The target was an archaeal peptidase A2 domain-containing protein.

Target sequence: MGRIYRAVEISGNGGKEIAVAIVDTGADKTVISQTLANKIKTEMYGTFYAVCASQTMLKGRYADVVITEIRSKKQTKMPVGVSDVPFDTDDIDDDGIDVILEKNLKFNK

Starting binder, a nanobody numbered sequentially along its chain: QLQLVESGGGLVQAGGSMRLSCAASRNILDYLVGWHRQAPGKQRELVAKIFVNRTKYADSVKGRFTISRDNTKNTVYLQMNSLKVEDTAVYYCAADESYYGKYYWGQGTQVTVSS

Predicted structure:
Amino acid sequence: MGRIYRAVEISGNGGKEIAVAIVDTGADKTVISQTLANKIKTEMYGTFYAVCASQTMLKGRYADVVITEIRSKKQTKMPVGVSDVPFDTDDIDDDGIDVILEKNLKFNK
Amino acid sequence: QLQLVESGGGLVQAGGSMRLSCAASRNILDYLVGWHRQAPGKQRELVAKIFVNRTKYADSVKGRFTISRDNTKNTVYLQMNSLKVEDTAVYYCAADESYYGKYYWGQGTQVTVSS
Repeated sequence: MGRIYRAVEISGNGGKEIAVAIVDTGADKTVISQTLANKIKTEMYGTFYAVCASQTMLKGRYADVVITEIRSKKQTKMPVGVSDVPFDTDDIDDDGIDVILEKNLKFNK
Repeated sequence: QLQLVESGGGLVQAGGSMRLSCAASRNILDYLVGWHRQAPGKQRELVAKIFVNRTKYADSVKGRFTISRDNTKNTVYLQMNSLKVEDTAVYYCAADESYYGKYYWGQGTQVTVSS
């Protein structure tokens, strides 16, 4: 089974970006890259930890963002993890993703 | 239904340049769009692909070809430089909906590189 990619818009305190996401059926938290968090100028708080499907621990800070589905324009405001380390990818040139979307993320507006 | 129409192919001398266009019938920002090519007697192969602002190229064209997009025109381009005779093929545009599960092809445009 190949990876499922999705384009989403991520909005922070000082900007927004259209980002490439992987929908990860093993993820229970939505996580963004530090590069993306910097571009949208998020305010970071707390400490997050997550274990991904490979049993690799992700750690970092939380940030509040708005995620917008491109086609429907529906949005959800939510806390996301901001990862201390880059995401792995095997399909888009070099480092192609900035978002890992949790399974069953719902957009309300 | 999404429709894709390729244009810009033709005859060009080796070392020359050519730009292909893939015009989509609607917005394709959230599609994985690729250029594929098929030479006579060979299997169709991926040349380049773009998703949002991320790109990937076949090794045989890296450094010579550039994929790009203009979302105001729903169009994806392939700029081909330093063309070689072995680049001769029918070039096809394809769009993969990925998350939504549909895949679309254009009819192709012929590129012929003469020595």

All structures and binding effects here are model predictions, and experiments might show otherwise.

## Valine 52 to phenylalanine

The binder's Val52, in CDR2, rested against the target's strand residues Ile18 and Val20. Phenylalanine here was predicted to destabilize the complex, so the starting design remained the incumbent. The variant could not be placed reliably on the target. The ring was probably too bulky for a patch that suited valine.

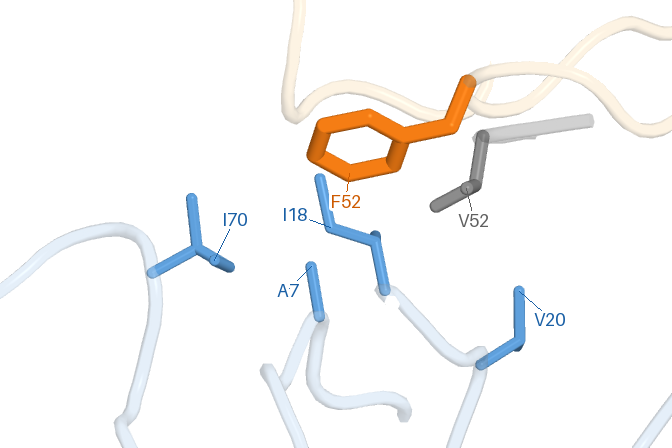
Valine 52 to phenylalanine near target Ile18 and Val20, with the old side chain gray, the new one orange and target residues blue. Throughout, dashed lines are the polar contacts of just the one model drawn; a bond that most other predictions lack is treated as absent in the text.

## Arginine 54 to lysine

Arg54 of CDR2 formed a salt bridge with target Asp98 and a hydrogen bond to the backbone of target Gly96. Once lysine was in the sequence, predicted affinity was higher, and this variant became the incumbent.

Lys54 kept both interactions and lay against target Val20, Ile92 and Asp94. Its binder neighbours also engaged this acidic loop, Thr55 bonding to Asp94, and Lys56 reaching Asp90 and Asp91. The slimmer cation may have let CDR2 settle closer.

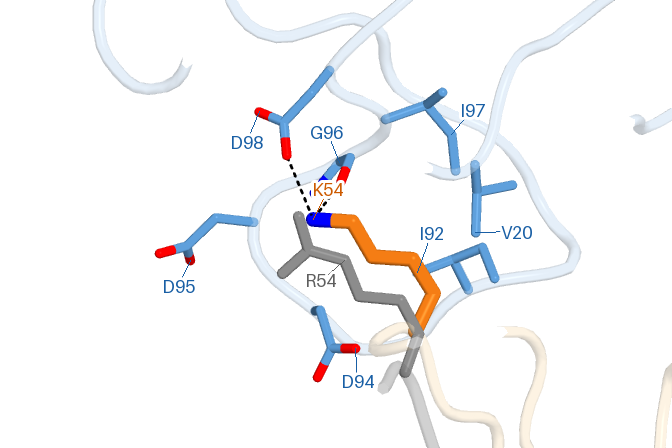
Arginine 54 to lysine among target Val20, Ile92, Asp94, Gly96 and Asp98.

## Glutamate 97 to aspartate

Glu97 of CDR3 lay along target Arg71 and formed a salt bridge with it. After the edit, the modelled binder held on about as tightly as the incumbent, which was retained. Asp97 kept the bridge but not the packing, and binder Tyr99 left target Ile4. Charge apparently mattered more than length.

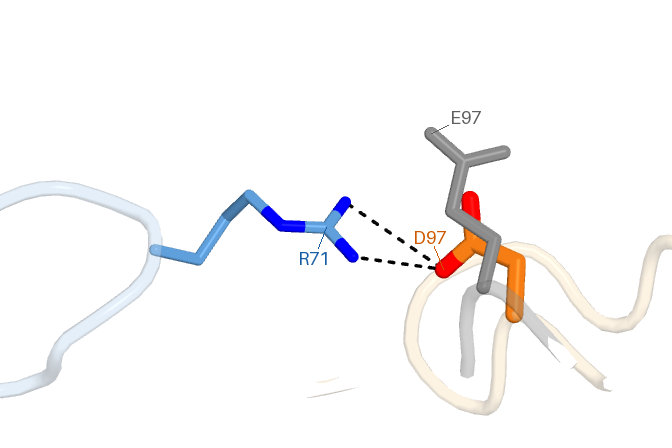
Glutamate 97 to aspartate beside target Arg71.

## Tyrosine 31 to leucine

Tyr31 of CDR1 only grazed target Arg71. The leucine variant was predicted to bind about as tightly as the incumbent and was set aside. Leu31 was equally peripheral. Target Arg71 lost binder Glu97 but gained contacts with binder Asp30 and Tyr99, among other shifts that may have cancelled out.

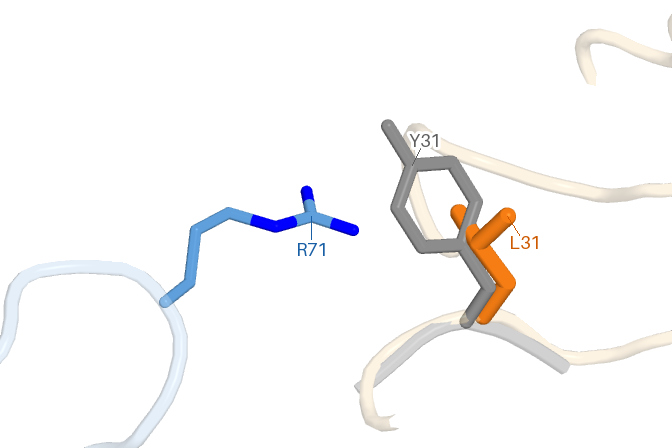
Tyrosine 31 to leucine beside target Arg71.

## Threonine 55 to tyrosine

Thr55 of CDR2 made hydrogen bonds to target Asp93 and Asp94, largely through its backbone. For the tyrosine variant, computed affinity stayed level, and the incumbent stood. Tyr55 merely brushed the loop, and binder Lys56 lost its salt bridge to target Asp93. New packing of binder Lys49 and Phe51 against target Ile92 perhaps compensated.

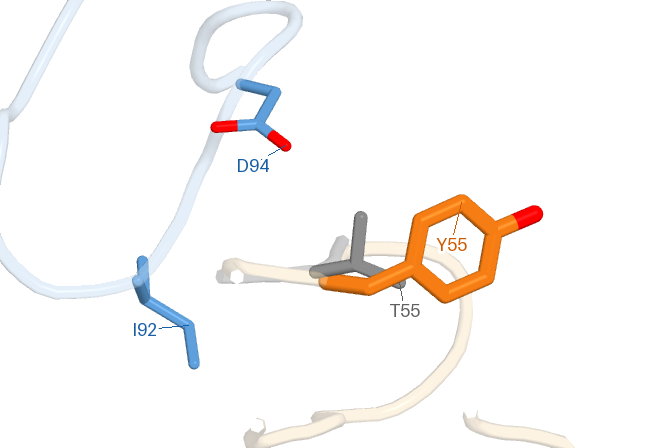
Threonine 55 to tyrosine near target Ile92 and Asp94.

## Aspartate 30 to glycine and phenylalanine 51 to arginine

Asp30 of CDR1 touched target Ile70 and paired with Arg71, while Phe51 of CDR2 covered target Tyr5, Arg6, Ala7 and Val20. With both edits engineered in, the binder was predicted to be a far looser partner, and neither was kept. No dependable pose emerged. Removing a salt bridge and putting a charge on a largely nonpolar patch could each have been costly.

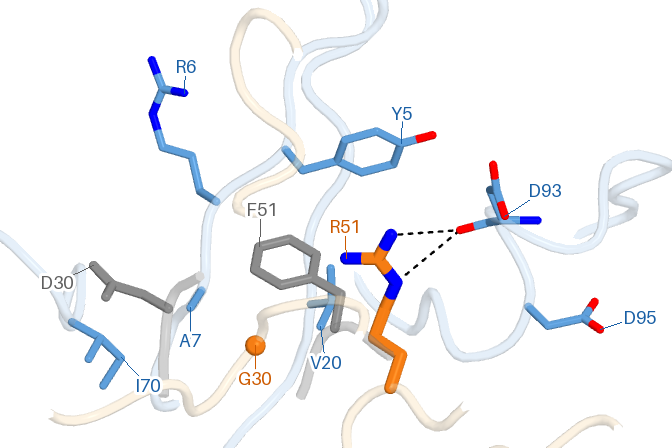
Aspartate 30 to glycine and phenylalanine 51 to arginine, with target Tyr5, Arg6, Ala7, Val20 and Ile70.

## Tyrosine 99 to threonine

In the incumbent, Tyr99 of CDR3 leaned on target Ile4. Threonine greatly destabilized the modelled complex and was dropped. Its contacts could not be assigned with confidence. The Ile4 contact alone does not explain the result, since earlier variants had shed it without penalty. The ring's reach across neighbouring residues may have mattered.

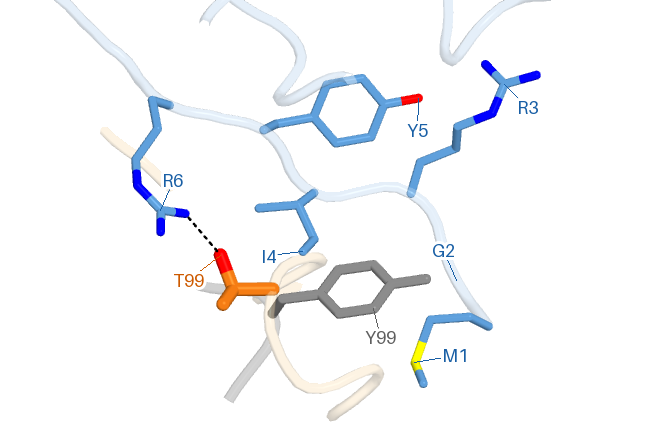
Tyrosine 99 to threonine beside the target segment from Met1 to Arg6.

## Threonine 55 to asparagine

The binder's Thr55 was hydrogen-bonded to target Asp93 and Asp94. With asparagine in its place, expected affinity was essentially unchanged, and threonine stayed. Like tyrosine, Asn55 only skimmed the loop, and binder Lys56 and Tyr57 lost their bonds to target Asp93, while binder Tyr99 gained target Val23. This particular bonding network appeared dispensable.

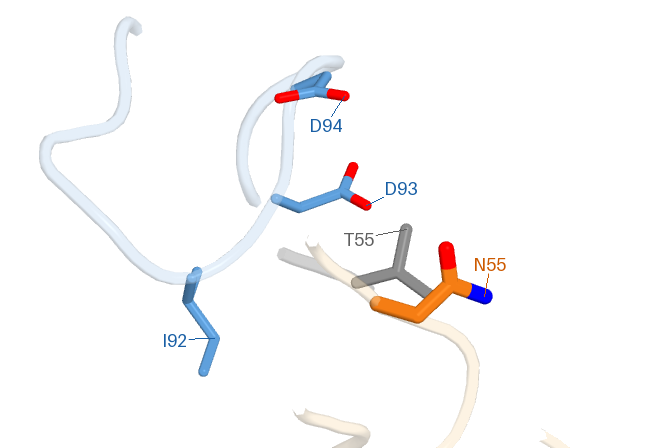
Threonine 55 to asparagine near target Ile92, Asp93 and Asp94.

## Lysine 54 to tyrosine

The binder's Lys54 ran past target Val20, Ile92 and Asp94 and bonded to Gly96 and Asp98. After the edit, the binder was predicted to hold on far more loosely than the incumbent, so lysine remained. There was no trustworthy pose. A neutral ring cannot form the salt bridge and probably fitted poorly in a flexible chain's place.

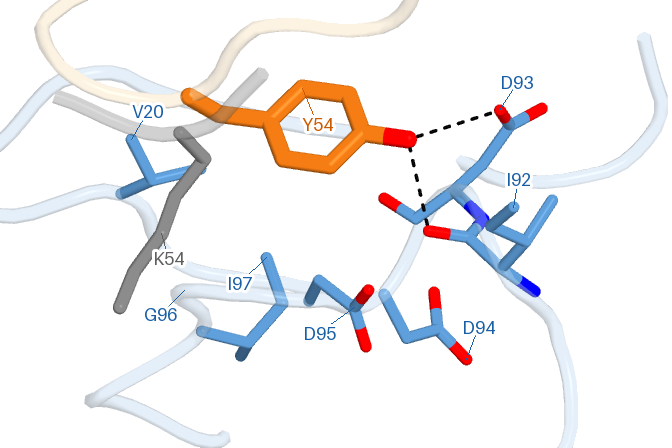
Lysine 54 to tyrosine with target Val20 and the loop from Ile92 to Ile97.

## Phenylalanine 51 to arginine

The binder's Phe51 sat on the target's strand residues Tyr5, Arg6, Ala7 and Val20. The arginine variant was computed to bind far less tightly than the incumbent and was discarded. Although its placement was uncertain, it showed that this edit was damaging even with binder Asp30 intact. Burying a positive charge beside target Arg6 was a likely cause.

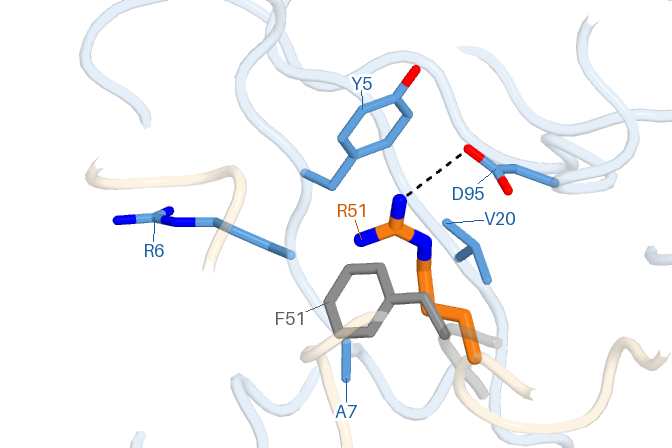
Phenylalanine 51 to arginine against target Tyr5, Arg6, Ala7 and Val20.

## Aspartate 30 to tyrosine

The binder's Asp30 contacted target Ile70 and formed a salt bridge with target Arg71. For the tyrosine variant, predicted affinity fell steeply, leaving the incumbent in place. No reliable arrangement was found. Loss of the charge pair, the added bulk, or both could have been responsible.

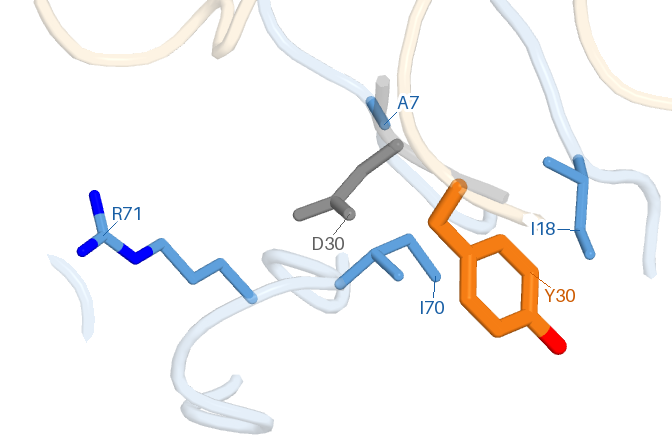
Aspartate 30 to tyrosine near target Ala7, Ile18, Ile70 and Arg71.

## Lysine 54 to histidine and lysine 56 to tyrosine

Both binder lysines engaged the target's acidic loop, Lys54 pairing with Asp98 and Lys56 with Asp93. Together the edits made the binder a much looser partner in the prediction, and neither was adopted. The variant had no well-defined pose. Giving up positive charge opposite so many aspartates probably hurt, though the cost could not be divided between the edits.

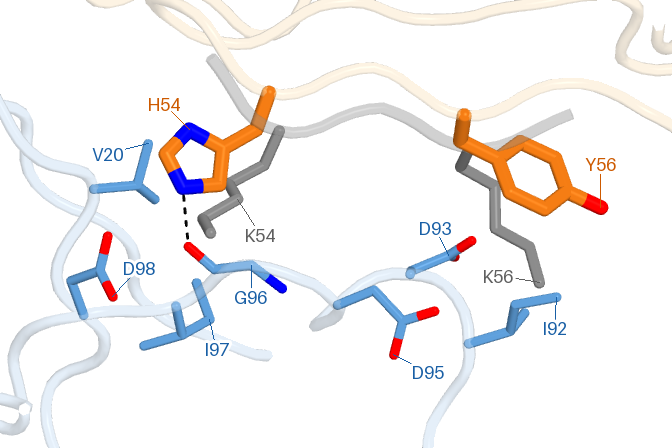
Lysine 54 to histidine and lysine 56 to tyrosine, with target Val20, Ile92, Asp93, Gly96 and Asp98.

## Lysine 49 to asparagine and phenylalanine 51 to glutamine

Lys49 of CDR2 scarcely reached target Asp91, whereas binder Phe51 covered the target's strand patch. The pair of edits was predicted to destabilize the complex severely and was not carried forward. The new contacts were unresolved. A polar amide would plausibly suit that patch poorly, but the lost lysine charge may also have counted.

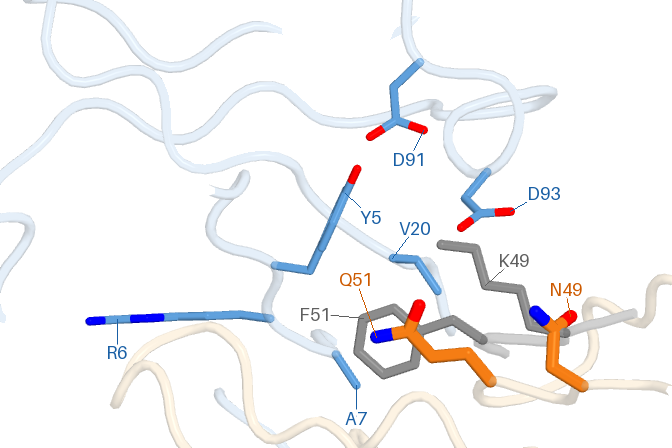
Lysine 49 to asparagine and phenylalanine 51 to glutamine, with target Tyr5, Arg6, Ala7, Val20 and Asp91.

## Valine 52 to glutamine

The binder's Val52 made nonpolar contact with target Ile18 and Val20. Once glutamine replaced it, computed affinity was far lower, and valine was retained. The variant could not be positioned with confidence. Taken with the phenylalanine result, this suggested a site for a side chain that is both small and hydrophobic.

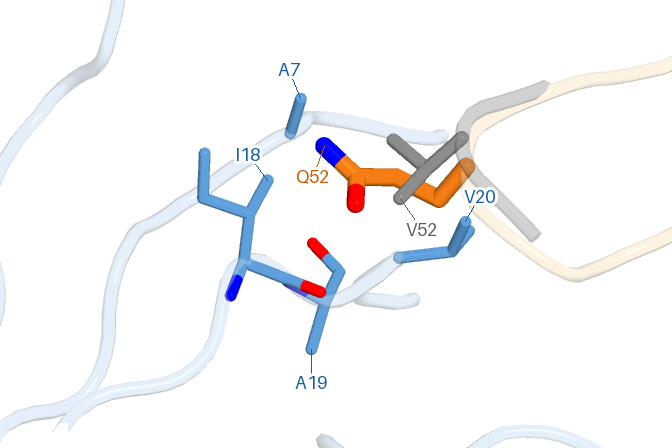
Valine 52 to glutamine, laid onto the earlier design's pose, near target Ala7, Ile18, Ala19 and Val20.

## Phenylalanine 51 to valine and glutamate 97 to phenylalanine

The binder's Phe51 lay across the target's strands, and its Glu97 paired with target Arg71. After both edits, the modelled binder held on far more loosely than the incumbent, which stood. No credible pose resulted. Valine may have been too short to span the patch, and phenylalanine could not keep the salt bridge, but neither edit was tested alone.

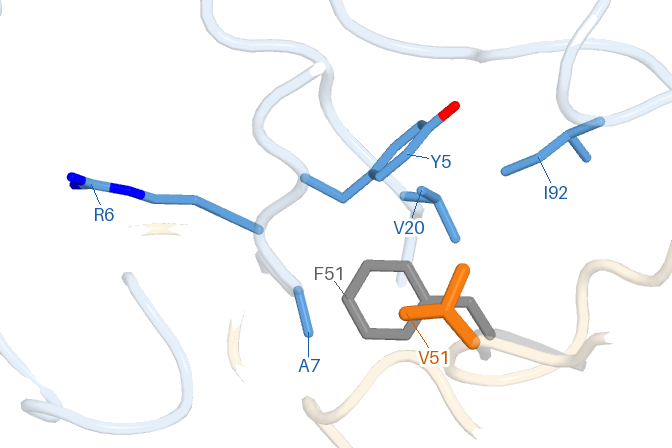
Phenylalanine 51 to valine with target Tyr5, Arg6, Ala7, Val20 and Ile92.

## Phenylalanine 51 to methionine

The ring of binder Phe51 touched target Tyr5, Arg6, Ala7 and Val20. The methionine variant was predicted to bind far more tightly and became the incumbent.

Met51 kept all those partners and added target Ile92, which binder Leu32 now met too, although binder Lys54 and Thr55 gave up some loop contacts. A long, flexible, nonpolar chain probably fitted between strands and loop better than a rigid ring, without the cost of burying arginine or glutamine.

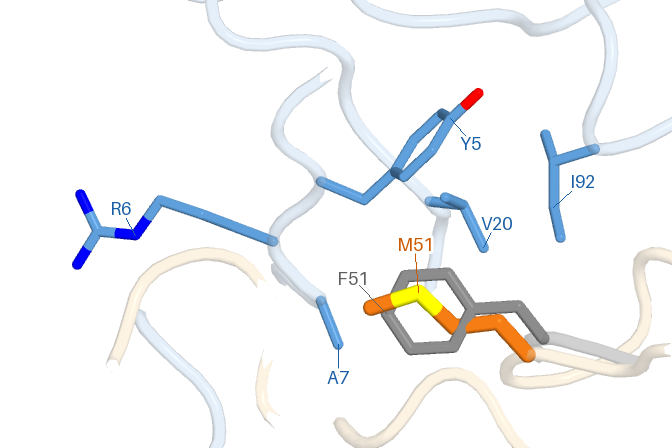
Phenylalanine 51 to methionine with target Tyr5, Arg6, Ala7, Val20 and Ile92.

## Glutamate 97 to aspartate, alongside Met51

The binder's Glu97 still lay against target Arg71 in a salt bridge. For the aspartate variant, predicted affinity stayed level with the new incumbent, and the variant was set aside. Asp97 again kept only the bridge, which seemed sufficient. Binder Asp30 no longer sat near the like charge of target Glu69, with no evident benefit.

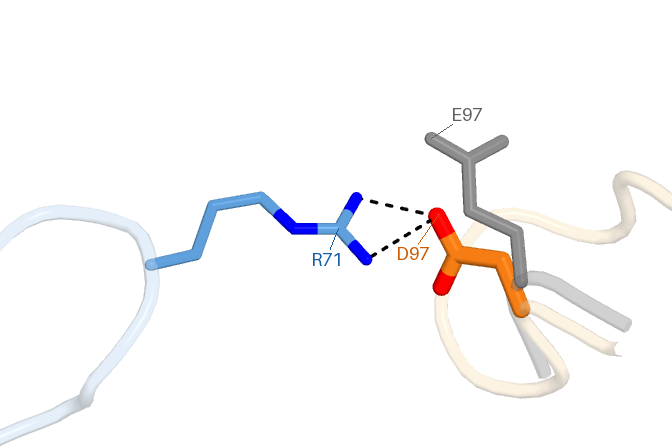
Glutamate 97 to aspartate next to target Arg71.

## Tyrosine 31 to valine and glutamate 97 to aspartate

The binder's Tyr31 made only glancing contact with target Arg71, the salt-bridge partner of binder Glu97. With both edits engineered in, the binder was predicted to be a tighter partner, and this variant became the incumbent.

Val31 remained peripheral, and Asp97 kept the bridge. Binder Asp30 gained target Ala7 and moved clear of Glu69, the backbone of binder Ser98 bonded to target Arg6, and binder Tyr99 replaced Tyr100 against target Arg71. Because aspartate alone had been neutral, the gain pointed to valine, by itself or in combination. It probably acted indirectly, by letting the binder's loops resettle.

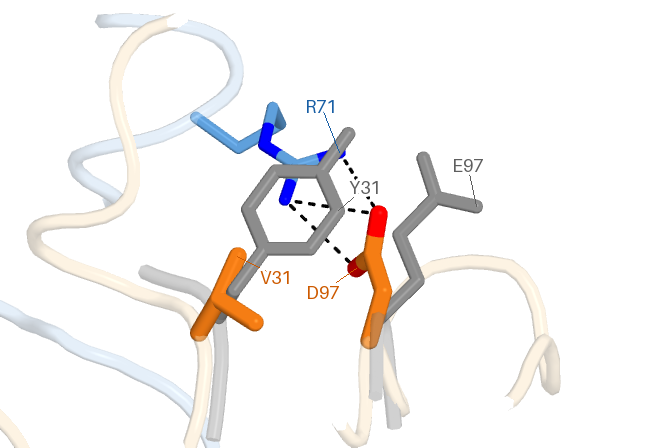
Tyrosine 31 to valine and glutamate 97 to aspartate around target Arg71.

## The resulting design

The best design overall combined tyrosine 31 to valine, phenylalanine 51 to methionine, arginine 54 to lysine and glutamate 97 to aspartate. It was predicted to bind far more tightly than the start, with a confidently modelled interface.

Its sequence: QLQLVESGGGLVQAGGSMRLSCAASRNILDVLVGWHRQAPGKQRELVAKIMVNKTKYADSVKGRFTISRDNTKNTVYLQMNSLKVEDTAVYYCAADDSYYGKYYWGQGTQVTVSS

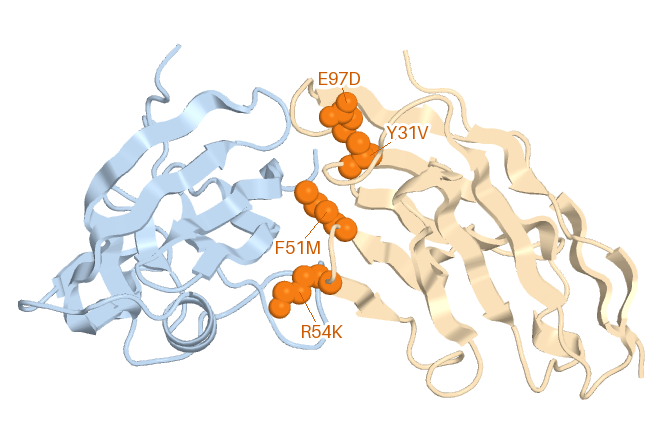
The whole final complex, with the target pale blue, the binder pale orange and side chains that differ from the start as orange spheres.

## What the target wants from a binder

On the target's strands, the predictions favored nonpolar side chains of suitable shape. Methionine did best at binder position 51, reaching from target Tyr5, Ala7 and Val20 to Ile92, and compact valine did best at position 52, against target Ile18 and Val20.

Around this core, they favored complementary charges. Lysine at binder position 54, and probably at 56, suited the target's acidic loop. Aspartate at binder position 30 and either acidic residue at 97 suited target Arg71. The binder also did much better with tyrosine than threonine at 99, where the ring finally lay against target Arg6, Glu69 and Arg71. Binder positions 55 and 31 were more tolerant, with valine at 31 helping in the company of Asp97.

The changes to avoid in the binder, by these predictions, were positive charge at 51, bulk or polarity at 52, a neutral ring in place of the charge at 30 or 54, and loss of the ring at 99. Glutamine or valine at 51 and phenylalanine at 97 were also suspect, though each appeared only alongside another edit.